The starting design is a nanobody, a single antibody domain of 112 residues, docked against a Pyridoxamine 5'-phosphate oxidase family protein from Pseudomonadota. Every structure and every binding outcome described here is computed; none has been measured. Residues are numbered sequentially along each chain shown, not by an antibody scheme.

Target sequence: MAKLTSQALEAWNNHDERMVLTTTSQDNAPNSIWVICAKLINDDQFVIANNAFSKTLQNINLGSRGSLLYIAPERESYQVKGTLEYHTDGPIYDDMKIWLDPKFPGKGALVLNIEEVYYGAEQVV

Starting design: EVQLVESGGGLVQAGGSLRLSCVASGINIGYSLIAWYRQPPGNERDWVATIWLGFIKYADSVKGRFTVSRDNAKNTLYLQMNSLEPEDTATYYCWDEFSRIWGQGTLVTVSS

Backbone model:
């Protein structure tokens, strides 16, 4: 499991609230959605709250890998790719319900295990 | 420039109903995450309800009595408040999550 570089981590700590999560169907059709609520764990996992997943959840349940795109000040763009795990109970889900602002539904916790990190077009991990 | 303007507040008897409006400019309310908050006299601002693409959520204290809706053609968010109680007395604000802008608020007073 890979970790964010220092620069990617600094950008993460200053990212714009809205991020893009992309998954694929079994026939390689991409689906991108806005996500707002995510936390970085140990620099190697993102936990993303499912507030309104639909086709994204179908893709996850069928084994899709994922991509998270976030933007920091000065239009710095990072893309993180990896494997996905989805939880509706248990320790990861319980922890998500603790950090998630109560105004969000938090129907489930999506884990993105970091494998690759891109700064714009450049792979840095 | 984003602006949110609340209206519809006033004095109402306990058990009554009131509809608040939040008119937005500078954003498309249909694609924004908008929340209602309220500030009771002498207290901190409390979350009331949120509307976003794919969900609407209510605070437990108002669930079943308050309803959020929107009219995209008028770029307006509504808060329908039924079965009002004196504890609902507060200044009500709308909030746009992505621009981080508050409206000026509208006062609701519920008399016993």
């Amino acid at each position: 499991m890979a970790k964010l570089t220092s620069q990617a981590l600094e950008a993460w700590n200053n990212h714009d609230e809205r991020m893009v999560l992309t998954t694929t169907s079994q026939d390689n059709a991409p689906n991108s959605i806005w996500v707002i609520c995510a936390k970085l764990i140990n620099d190697d996992q993102f936990v993303i709250a499912n507030n309104a997943f639909s086709k994204t959840l179908q893709n996850i349940n069928l084994g899709s890998r994922g991509s998270l795109l976030y933007i920091a000040p000065e239009r710095e763009s990072y893309q993180v790719k990896g494997t996905l795990e989805y939880h509706t109970d248990g320790p990861i889900y319980d922890d998500m319900k603790i950090w998630l602002d109560p105004k969000f539904p938090g129907k489930g916790a999506l884990v993105l295990n970091i494998e690759e990190v891109y700064y714009g077009a450049e792979q840095v991990v | 420039e984003v602006q949110l303007v609340e209206s519809g507040g006033g004095l109402v008897q306990a058990g009554g109903s009131l509809r608040l409006s939040c008119v937005a400019s500078g954003i498309n309310i249909g694609y924004s995450l908008i929340a209602w908050y309220r500030q009771p006299p002498g207290n901190e601002r409390d979350w009331v309800a949120t509307i976003w693409l794919g969900f609407i959520k209510y605070a437990d204290s108002v669930k079943g009595r308050f309803t959020v809706s929107r009219d995209n053609a008028k770029n307006t968010l509504y808060l329908q408040m039924n079965s009002l109680e004196p504890e609902d007395t507060a200044t009500y604000y709308c909030w746009d999550e992505f621009s981080r802008i508050w409206g000026q608020g509208t006062l609701v007073t519920v008399s016993s």

The binder sits mostly on target loops: Glu17 and Arg18, Ile36, Asn51 and Ala52, and the stretch from Pro102 to Pro105. The strand residue Trp34 lies among them. From CDR1, binder Leu33 rests on target Phe104, while the framework residue Trp47 lies against Lys103. In CDR2, Trp52 covers Ile36, Phe55 sits against Asn51 and Pro105, and Lys57 hydrogen-bonds to the backbone of Pro102 and Phe104 while lying along Lys103 and Phe104. In CDR3, Glu97 forms a salt bridge with Lys103 but also lies close to Glu17, which has the same charge. Its neighbor Phe98 covers Glu17, Arg18 and Ile36. This design is the first baseline.

Round 1 makes two changes, Y31L in CDR1 and G54N in CDR2. Tyr31 has no steady contact with the target, and Gly54 only grazes Ala52 and Lys107. What happens when one residue loses its ring and the other gains a side chain?

Prediction: the pair is predicted to destabilize the complex strongly, so the baseline stands. Neither new residue has a reliable modelled placement. One possible reason is that asparagine needs room where glycine had no side chain, but the two changes are not separated.

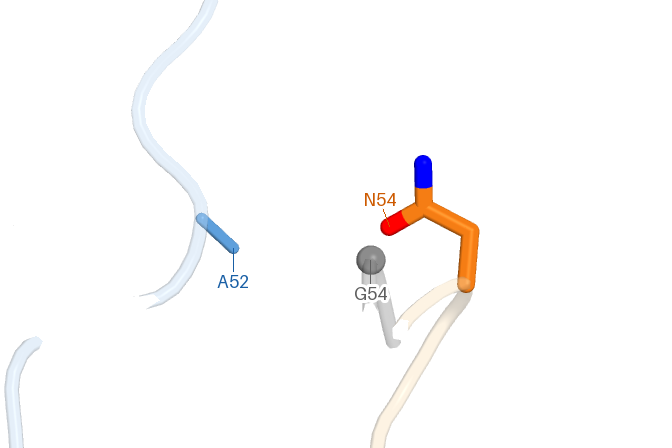
Close-up of G54N laid onto the earlier design's pose, with the old side chain gray, the new one orange and target Ala52 blue. In every panel, a dashed line is a polar contact in that particular model; the text follows the consensus of the predictions, so the two can differ.

Round 2 tries S32D in CDR1 with K57H in CDR2. Ser32 touches nothing steadily. Lys57 hydrogen-bonds to the backbone of Pro102 and Phe104 and lies along Lys103 and Phe104. Can histidine do lysine's job here?

Prediction: the double change is predicted to bind more tightly, and both changes carry forward into a new baseline. His57 keeps the bond to the backbone of Pro102 and lies against Lys103, Phe104 and Pro105. Elsewhere, Thr50 now bonds to the backbone of Lys103, and Trp52 also covers Trp34. Histidine's aromatic ring probably suits this patch, and it places less positive charge beside Lys103. Asp32 still has no steady contact, so its share is unknown.

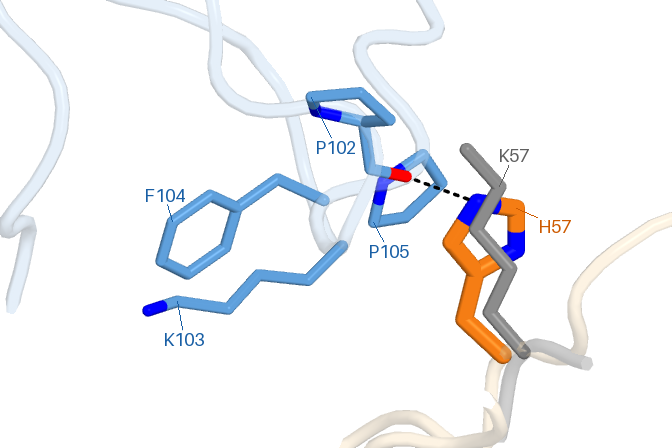
Close-up of K57H with target Pro102, Lys103, Phe104 and Pro105.

Round 3 combines W52M in CDR2 with E97D in CDR3. Trp52 covers Trp34 and Ile36; Glu97 has its salt bridge with Lys103 and its uneasy closeness to Glu17. Does a flexible side chain at one position, and a shorter acid at the other, serve as well?

Prediction: together they are predicted to impair binding by a wide margin, and the baseline is kept. The model gives neither residue a dependable position. Methionine lacks tryptophan's broad aromatic surface, which may matter, though aspartate's shorter reach could be equally to blame.

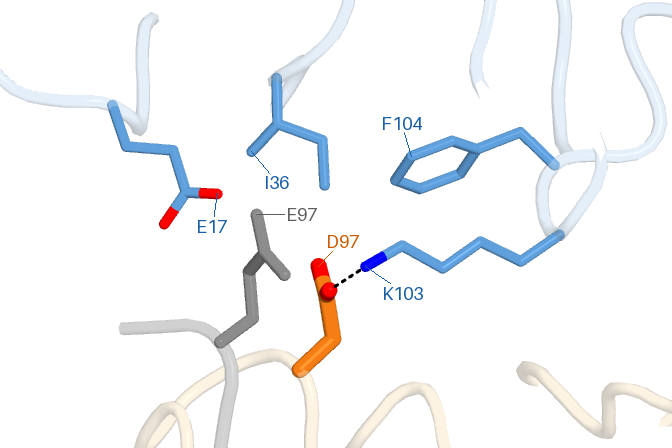
Close-up of E97D with target Glu17, Ile36, Lys103 and Phe104.

Round 4 pairs W52F with G54N, both in CDR2. Trp52 lies over Trp34 and Ile36, and Gly54 just brushes Ala52. Is a smaller aromatic ring enough at 52?

Prediction: this version is predicted to bind more weakly, and the baseline does not change. Phe52 still covers Trp34 and Ile36 and adds Arg18, while Asn54 finds no steady partner. There are gains: the backbone of Tyr31 bonds to Arg18, Leu33 reaches Ile36 and Leu53 reaches Trp34. There are also losses: Trp47 leaves Pro102, and the bonds from Thr50 to Lys103 and from His57 to Pro102 disappear. Those lost hydrogen bonds are a plausible cause.

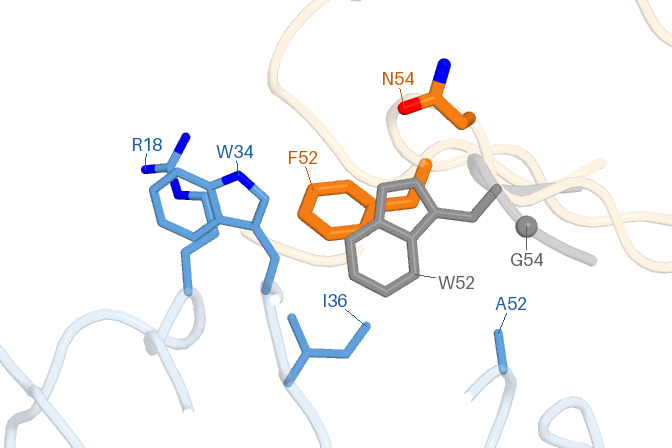
Close-up of W52F and G54N with target Arg18, Trp34, Ile36 and Ala52.

Round 5 sets W52F beside N28F in CDR1. Asn28 has no steady contact, while Trp52 covers Trp34 and Ile36. Does the extra aromatic residue at 28 find something to hold?

Prediction: the pair is predicted to destabilize the complex by a large amount, leaving the baseline in place. Phe28 finds no steady contact, and Phe52 now merely grazes Ile36. The smaller ring probably gives up nonpolar contact that tryptophan supplied.

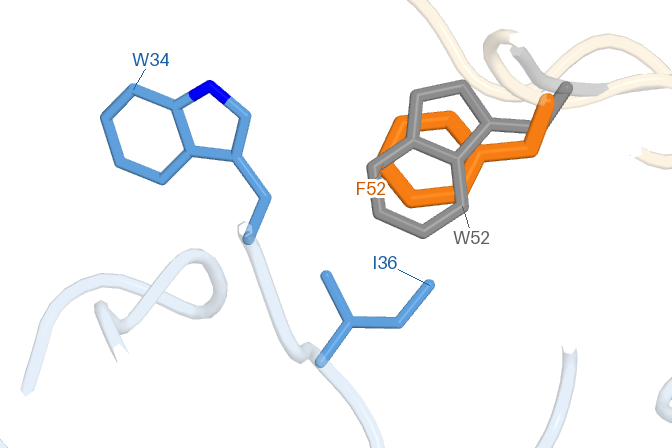
Close-up of W52F with target Trp34 and Ile36.

Round 6 makes the changes F55Y in CDR2 and R100D in CDR3. Phe55 nestles against Asn51, Phe104 and Pro105, and Arg100 has a salt bridge with Glu17. What do an added hydroxyl and a reversed charge do?

Prediction: binding is predicted to be much weaker, and the baseline survives. Neither substitute is placed with confidence. The charge reversal is a likely contributor, since Asp100 would face Glu17 with like charge, but the effect of Tyr55 cannot be separated from it.

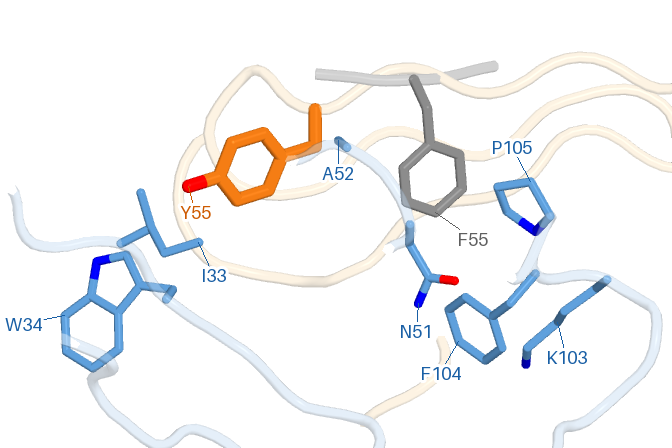
Close-up of F55Y with target Ile33, Trp34, Asn51, Ala52, Lys103, Phe104 and Pro105.

Round 7 joins L33F in CDR1 to G54D in CDR2. Leu33 rests on Phe104, and Gly54 barely meets Ala52. Would a ring at 33 make more of its aromatic neighbor?

Prediction: the combination is predicted to impair binding severely, so nothing is carried forward. The model commits to no position for Phe33 or Asp54. A bulkier side chain at either site may be hard to fit, and the pair does not show which matters more.

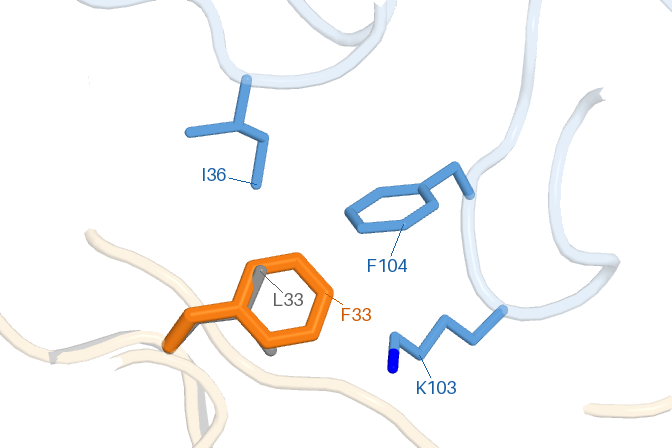
Close-up of L33F laid onto the earlier design's pose, with target Ile36, Lys103 and Phe104.

Round 8 returns to CDR2 with W52F and H57N. Trp52 covers Trp34 and Ile36; His57 bonds to the backbone of Pro102 and lies against Lys103, Phe104 and Pro105. Can asparagine stand in by keeping the hydrogen bond?

Prediction: the complex is predicted to be strongly destabilized, and the baseline remains. Asn57 does keep the bond to Pro102 but loses the packing around it. The binder shifts: Phe52 moves to Ala52 and Pro105, Thr50 meets Lys103, and Glu97 meets Phe104. Phe55 leaves Asn51, and both Glu97 and Phe98 leave Glu17. Two smaller side chains probably hold the original arrangement less well.

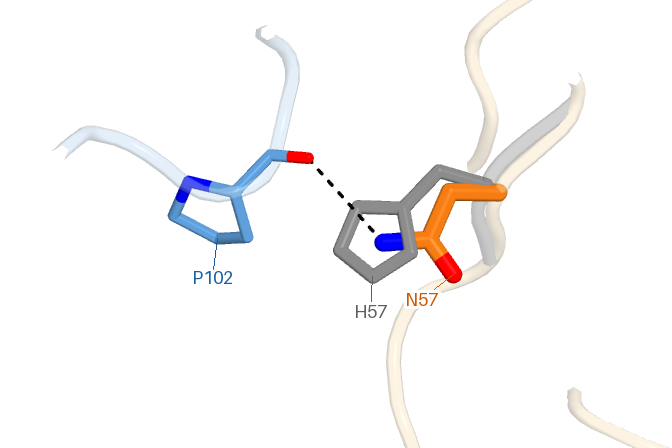
Close-up of H57N, with the old binder laid onto the new pose and target Pro102 shown.

Round 9 tests L33F with F98G in CDR3. Leu33 touches Phe104, while Phe98 covers Glu17, Arg18 and Ile36. What if one ring is added and another is removed?

Prediction: this variant is predicted to bind far more weakly than the baseline, which stays. No trustworthy position emerges for either residue. Glycine has no side chain to replace the surface of Phe98, a likely reason for much of the loss, although L33F may add to it.

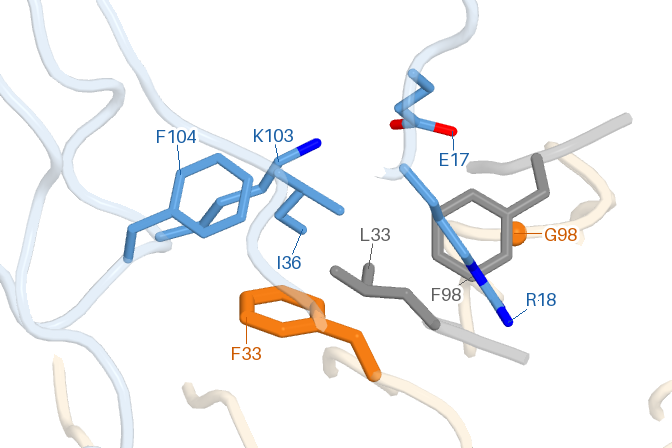
Close-up of L33F and F98G with target Glu17, Arg18, Ile36, Lys103 and Phe104.

Round 10 puts W52L together with H57N. Trp52 lies over Trp34 and Ile36, and His57 has its bond to Pro102 and its packing on Lys103, Phe104 and Pro105. Is a plain greasy side chain sufficient at 52?

Prediction: the two changes are predicted to impair binding greatly, and the baseline is unchanged. Neither Leu52 nor Asn57 settles convincingly. Both replacements lack an aromatic ring, which may be what this surface misses.

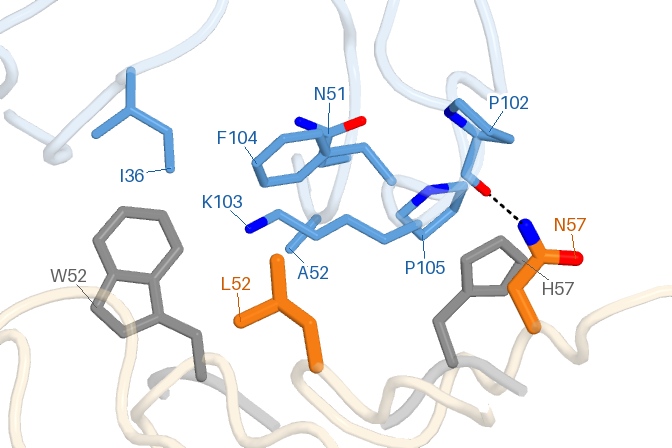
Close-up of H57N and W52L with target Ile36, Asn51, Ala52, Pro102, Lys103, Phe104 and Pro105.

Round 11 introduces T50K in CDR2 and E97D in CDR3. Thr50 hydrogen-bonds to the backbone of Lys103, and Glu97 has a salt bridge with the same target residue. How does that lysine take to a new lysine nearby?

Prediction: the pair is predicted to destabilize the complex heavily, so the baseline holds. Both new residues lack a credible placement. Lys50 would bring positive charge toward Lys103, a probable source of repulsion, but E97D is an equally open suspect.

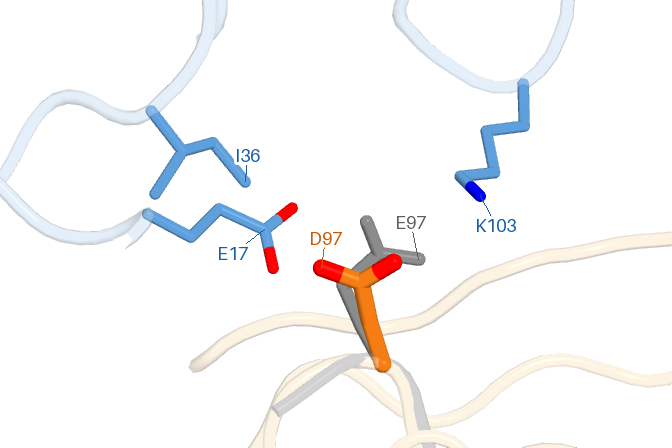
Close-up of E97D laid onto the earlier design's pose, with target Glu17, Ile36 and Lys103.

Round 12 changes two CDR2 residues, F55N and H57R. Phe55 lies against Asn51, Phe104 and Pro105; His57 bonds to Pro102 and covers Lys103, Phe104 and Pro105. Can polar and charged groups take over?

Prediction: they are predicted to bind much more weakly, and neither is adopted. The model finds no firm position for Asn55 or Arg57. Asparagine probably cannot replace the nonpolar face of phenylalanine, while arginine brings a full positive charge back near Lys103.

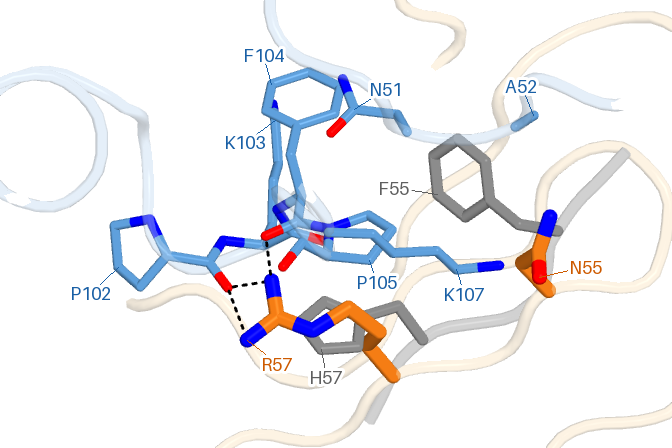
Close-up of H57R and F55N with target Asn51, Ala52, Pro102, Lys103, Phe104, Pro105 and Lys107.

Round 13 swaps two rings for branched aliphatic side chains: F55I in CDR2 and F98L in CDR3. Phe55 meets Asn51, Phe104 and Pro105, while Phe98 covers Glu17, Arg18 and Ile36. Is greasiness enough without aromaticity?

Prediction: a large loss follows, as the double change is predicted to impair binding and the baseline stays. Neither aliphatic residue is confidently positioned. The likely shortfall is the flat aromatic surface, though the two sites cannot be judged apart.

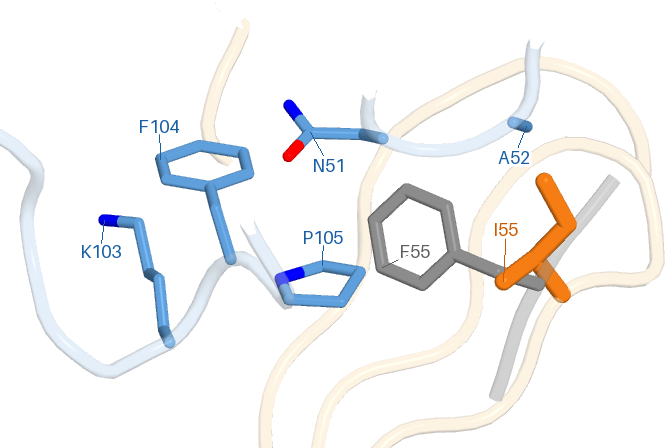
Close-up of F55I laid onto the earlier design's pose, with target Asn51, Ala52, Lys103, Phe104 and Pro105.

Round 14 stays in CDR2 with L53V and F55S. Leu53 only skims Trp34; Phe55 lies against Asn51, Phe104 and Pro105. What does trimming both side chains do?

Prediction: the variant is predicted to bind more weakly, and the baseline is retained. Val53 rests on Ala52, but Ser55 makes only slight contact with Asn51 and Lys107, and Trp52 comes away from Trp34. Small, polar serine probably leaves the nonpolar surface of Phe104 and Pro105 uncovered.

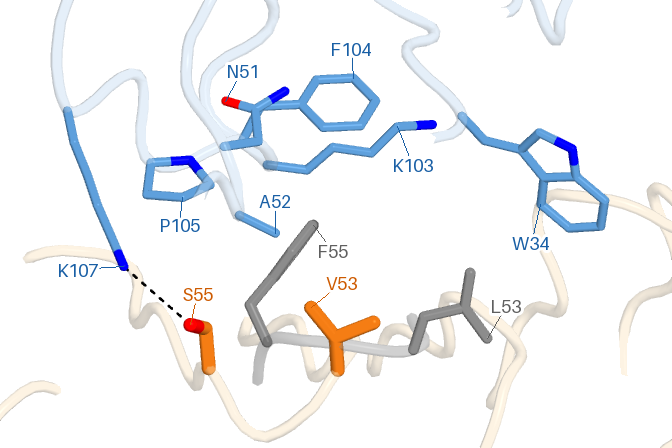
Close-up of F55S and L53V with target Trp34, Asn51, Ala52, Lys103, Phe104, Pro105 and Lys107.

Round 15 places charges at two nonpolar positions, L33E in CDR1 and F98R in CDR3. Leu33 rests on Phe104, and Phe98 covers Glu17, Arg18 and Ile36. Do the charges find partners?

Prediction: they are predicted to destabilize the complex markedly, and the baseline goes on as before. No dependable position appears for either one. Glutamate is a poor match for nonpolar Phe104, and arginine would sit near like-charged Arg18, so either change may contribute.

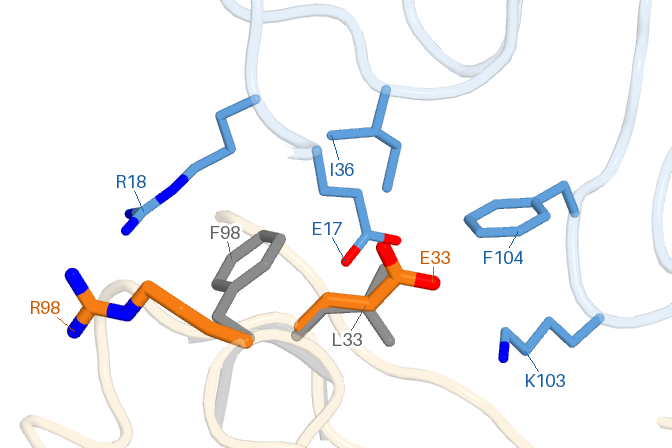
Close-up of F98R and L33E laid onto the earlier design's pose, with target Glu17, Arg18, Ile36, Lys103 and Phe104.

Round 16 combines H57Y in CDR2 with E97N in CDR3. His57 bonds to Pro102 and lies against Lys103, Phe104 and Pro105; Glu97 pairs with Lys103 while crowding Glu17. Does a larger ring help, and is the acid's charge needed?

Prediction: binding is predicted to be impaired by a large margin, and the baseline is not replaced. Tyr57 and Asn97 both lack a convincing position. Neutral asparagine cannot form the salt bridge to Lys103, a likely cost; whether tyrosine also hurts is unclear.

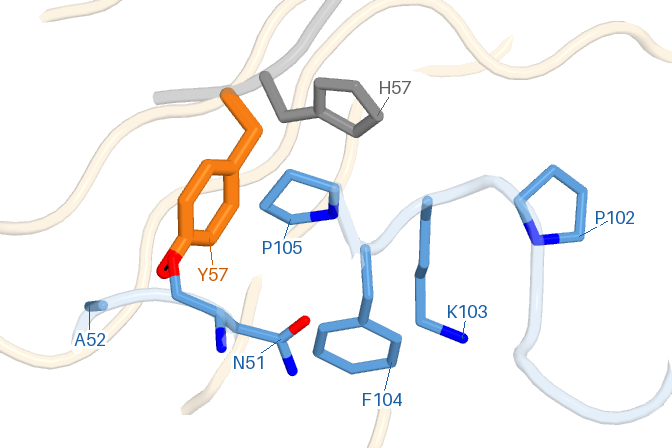
Close-up of H57Y with target Asn51, Ala52, Pro102, Lys103, Phe104 and Pro105.

Round 17 brings L33F together with R100Q in CDR3. Leu33 rests on Phe104, and Arg100 has its salt bridge with Glu17. Which weighs more, a bigger ring or a lost charge?

Prediction: the pair is predicted to bind more weakly, so the baseline keeps its place. Phe33 is well placed this time, reaching Ile36, Lys103 and Phe104, yet Gln100 has no steady contact. Losing the charge pairing with Glu17 plausibly outweighs the wider packing.

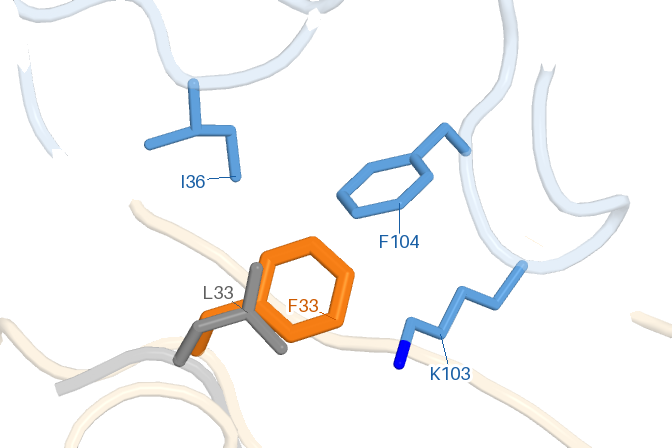
Close-up of L33F with target Ile36, Lys103 and Phe104.

Round 18 makes the changes Y31L in CDR1 and L53V in CDR2. Tyr31 has no steady contact, and Leu53 only skims Trp34. Can positions this lightly engaged matter?

Prediction: the pair is predicted to improve binding, and both changes join the baseline. Leu31 still has no steady contact, and Val53 merely grazes Ala52. These contacts do not explain the gain, nor can it be assigned to one change.

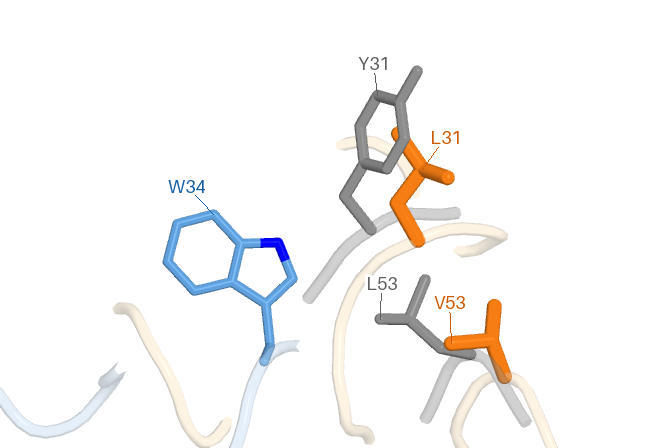
Close-up of L53V and Y31L with target Trp34.

That last baseline is the best design overall. It carries Y31L, S32D, L53V and K57H, and it is predicted to bind far more tightly than the starting design, with moderate confidence in its modelled interface.

Final design: EVQLVESGGGLVQAGGSLRLSCVASGINIGLDLIAWYRQPPGNERDWVATIWVGFIHYADSVKGRFTVSRDNAKNTLYLQMNSLEPEDTATYYCWDEFSRIWGQGTLVTVSS

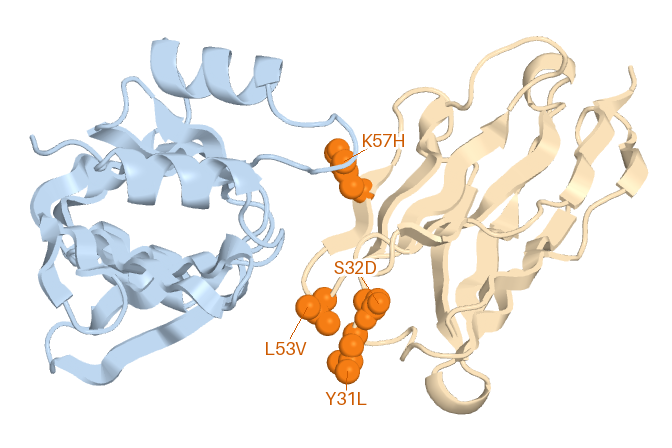
The whole final complex, with the target pale blue, the binder pale orange, and the side chains that differ from the start shown as orange spheres.

What does this target want from a binder? The predictions favor aromatic side chains at 52, 55 and 98. Trp52 covers Trp34 and Ile36, Phe55 covers Asn51 and Pro105, and Phe98 covers Glu17, Arg18 and Ile36. Every replacement tried at these sites loses, including phenylalanine at 52 and tyrosine at 55, though always alongside another change. Trp47, never varied, lies on Pro102 and Lys103.

Around Lys103, the predictions favor histidine at 57, which combines a ring with a hydrogen bond to Pro102; asparagine, arginine and tyrosine all appear in losing pairs. They also favor threonine at 50 and the full length and charge of glutamate at 97. Added positive charge here looks risky. Near Glu17, Arg100 is best left positive, since both aspartate and glutamine accompany losses.

Leucine at 33 suits Phe104, and neither phenylalanine nor glutamate comes out ahead there. Glycine at 54 also looks worth keeping, as asparagine and aspartate appear only in losing pairs. Positions 31 and 53 are more forgiving: Y31L and L53V each appear in one losing pair, yet win together. That points suspicion at their earlier partners, G54N and F55S, without proving it. Because every round changes two residues, these are leanings rather than settled rules for single positions.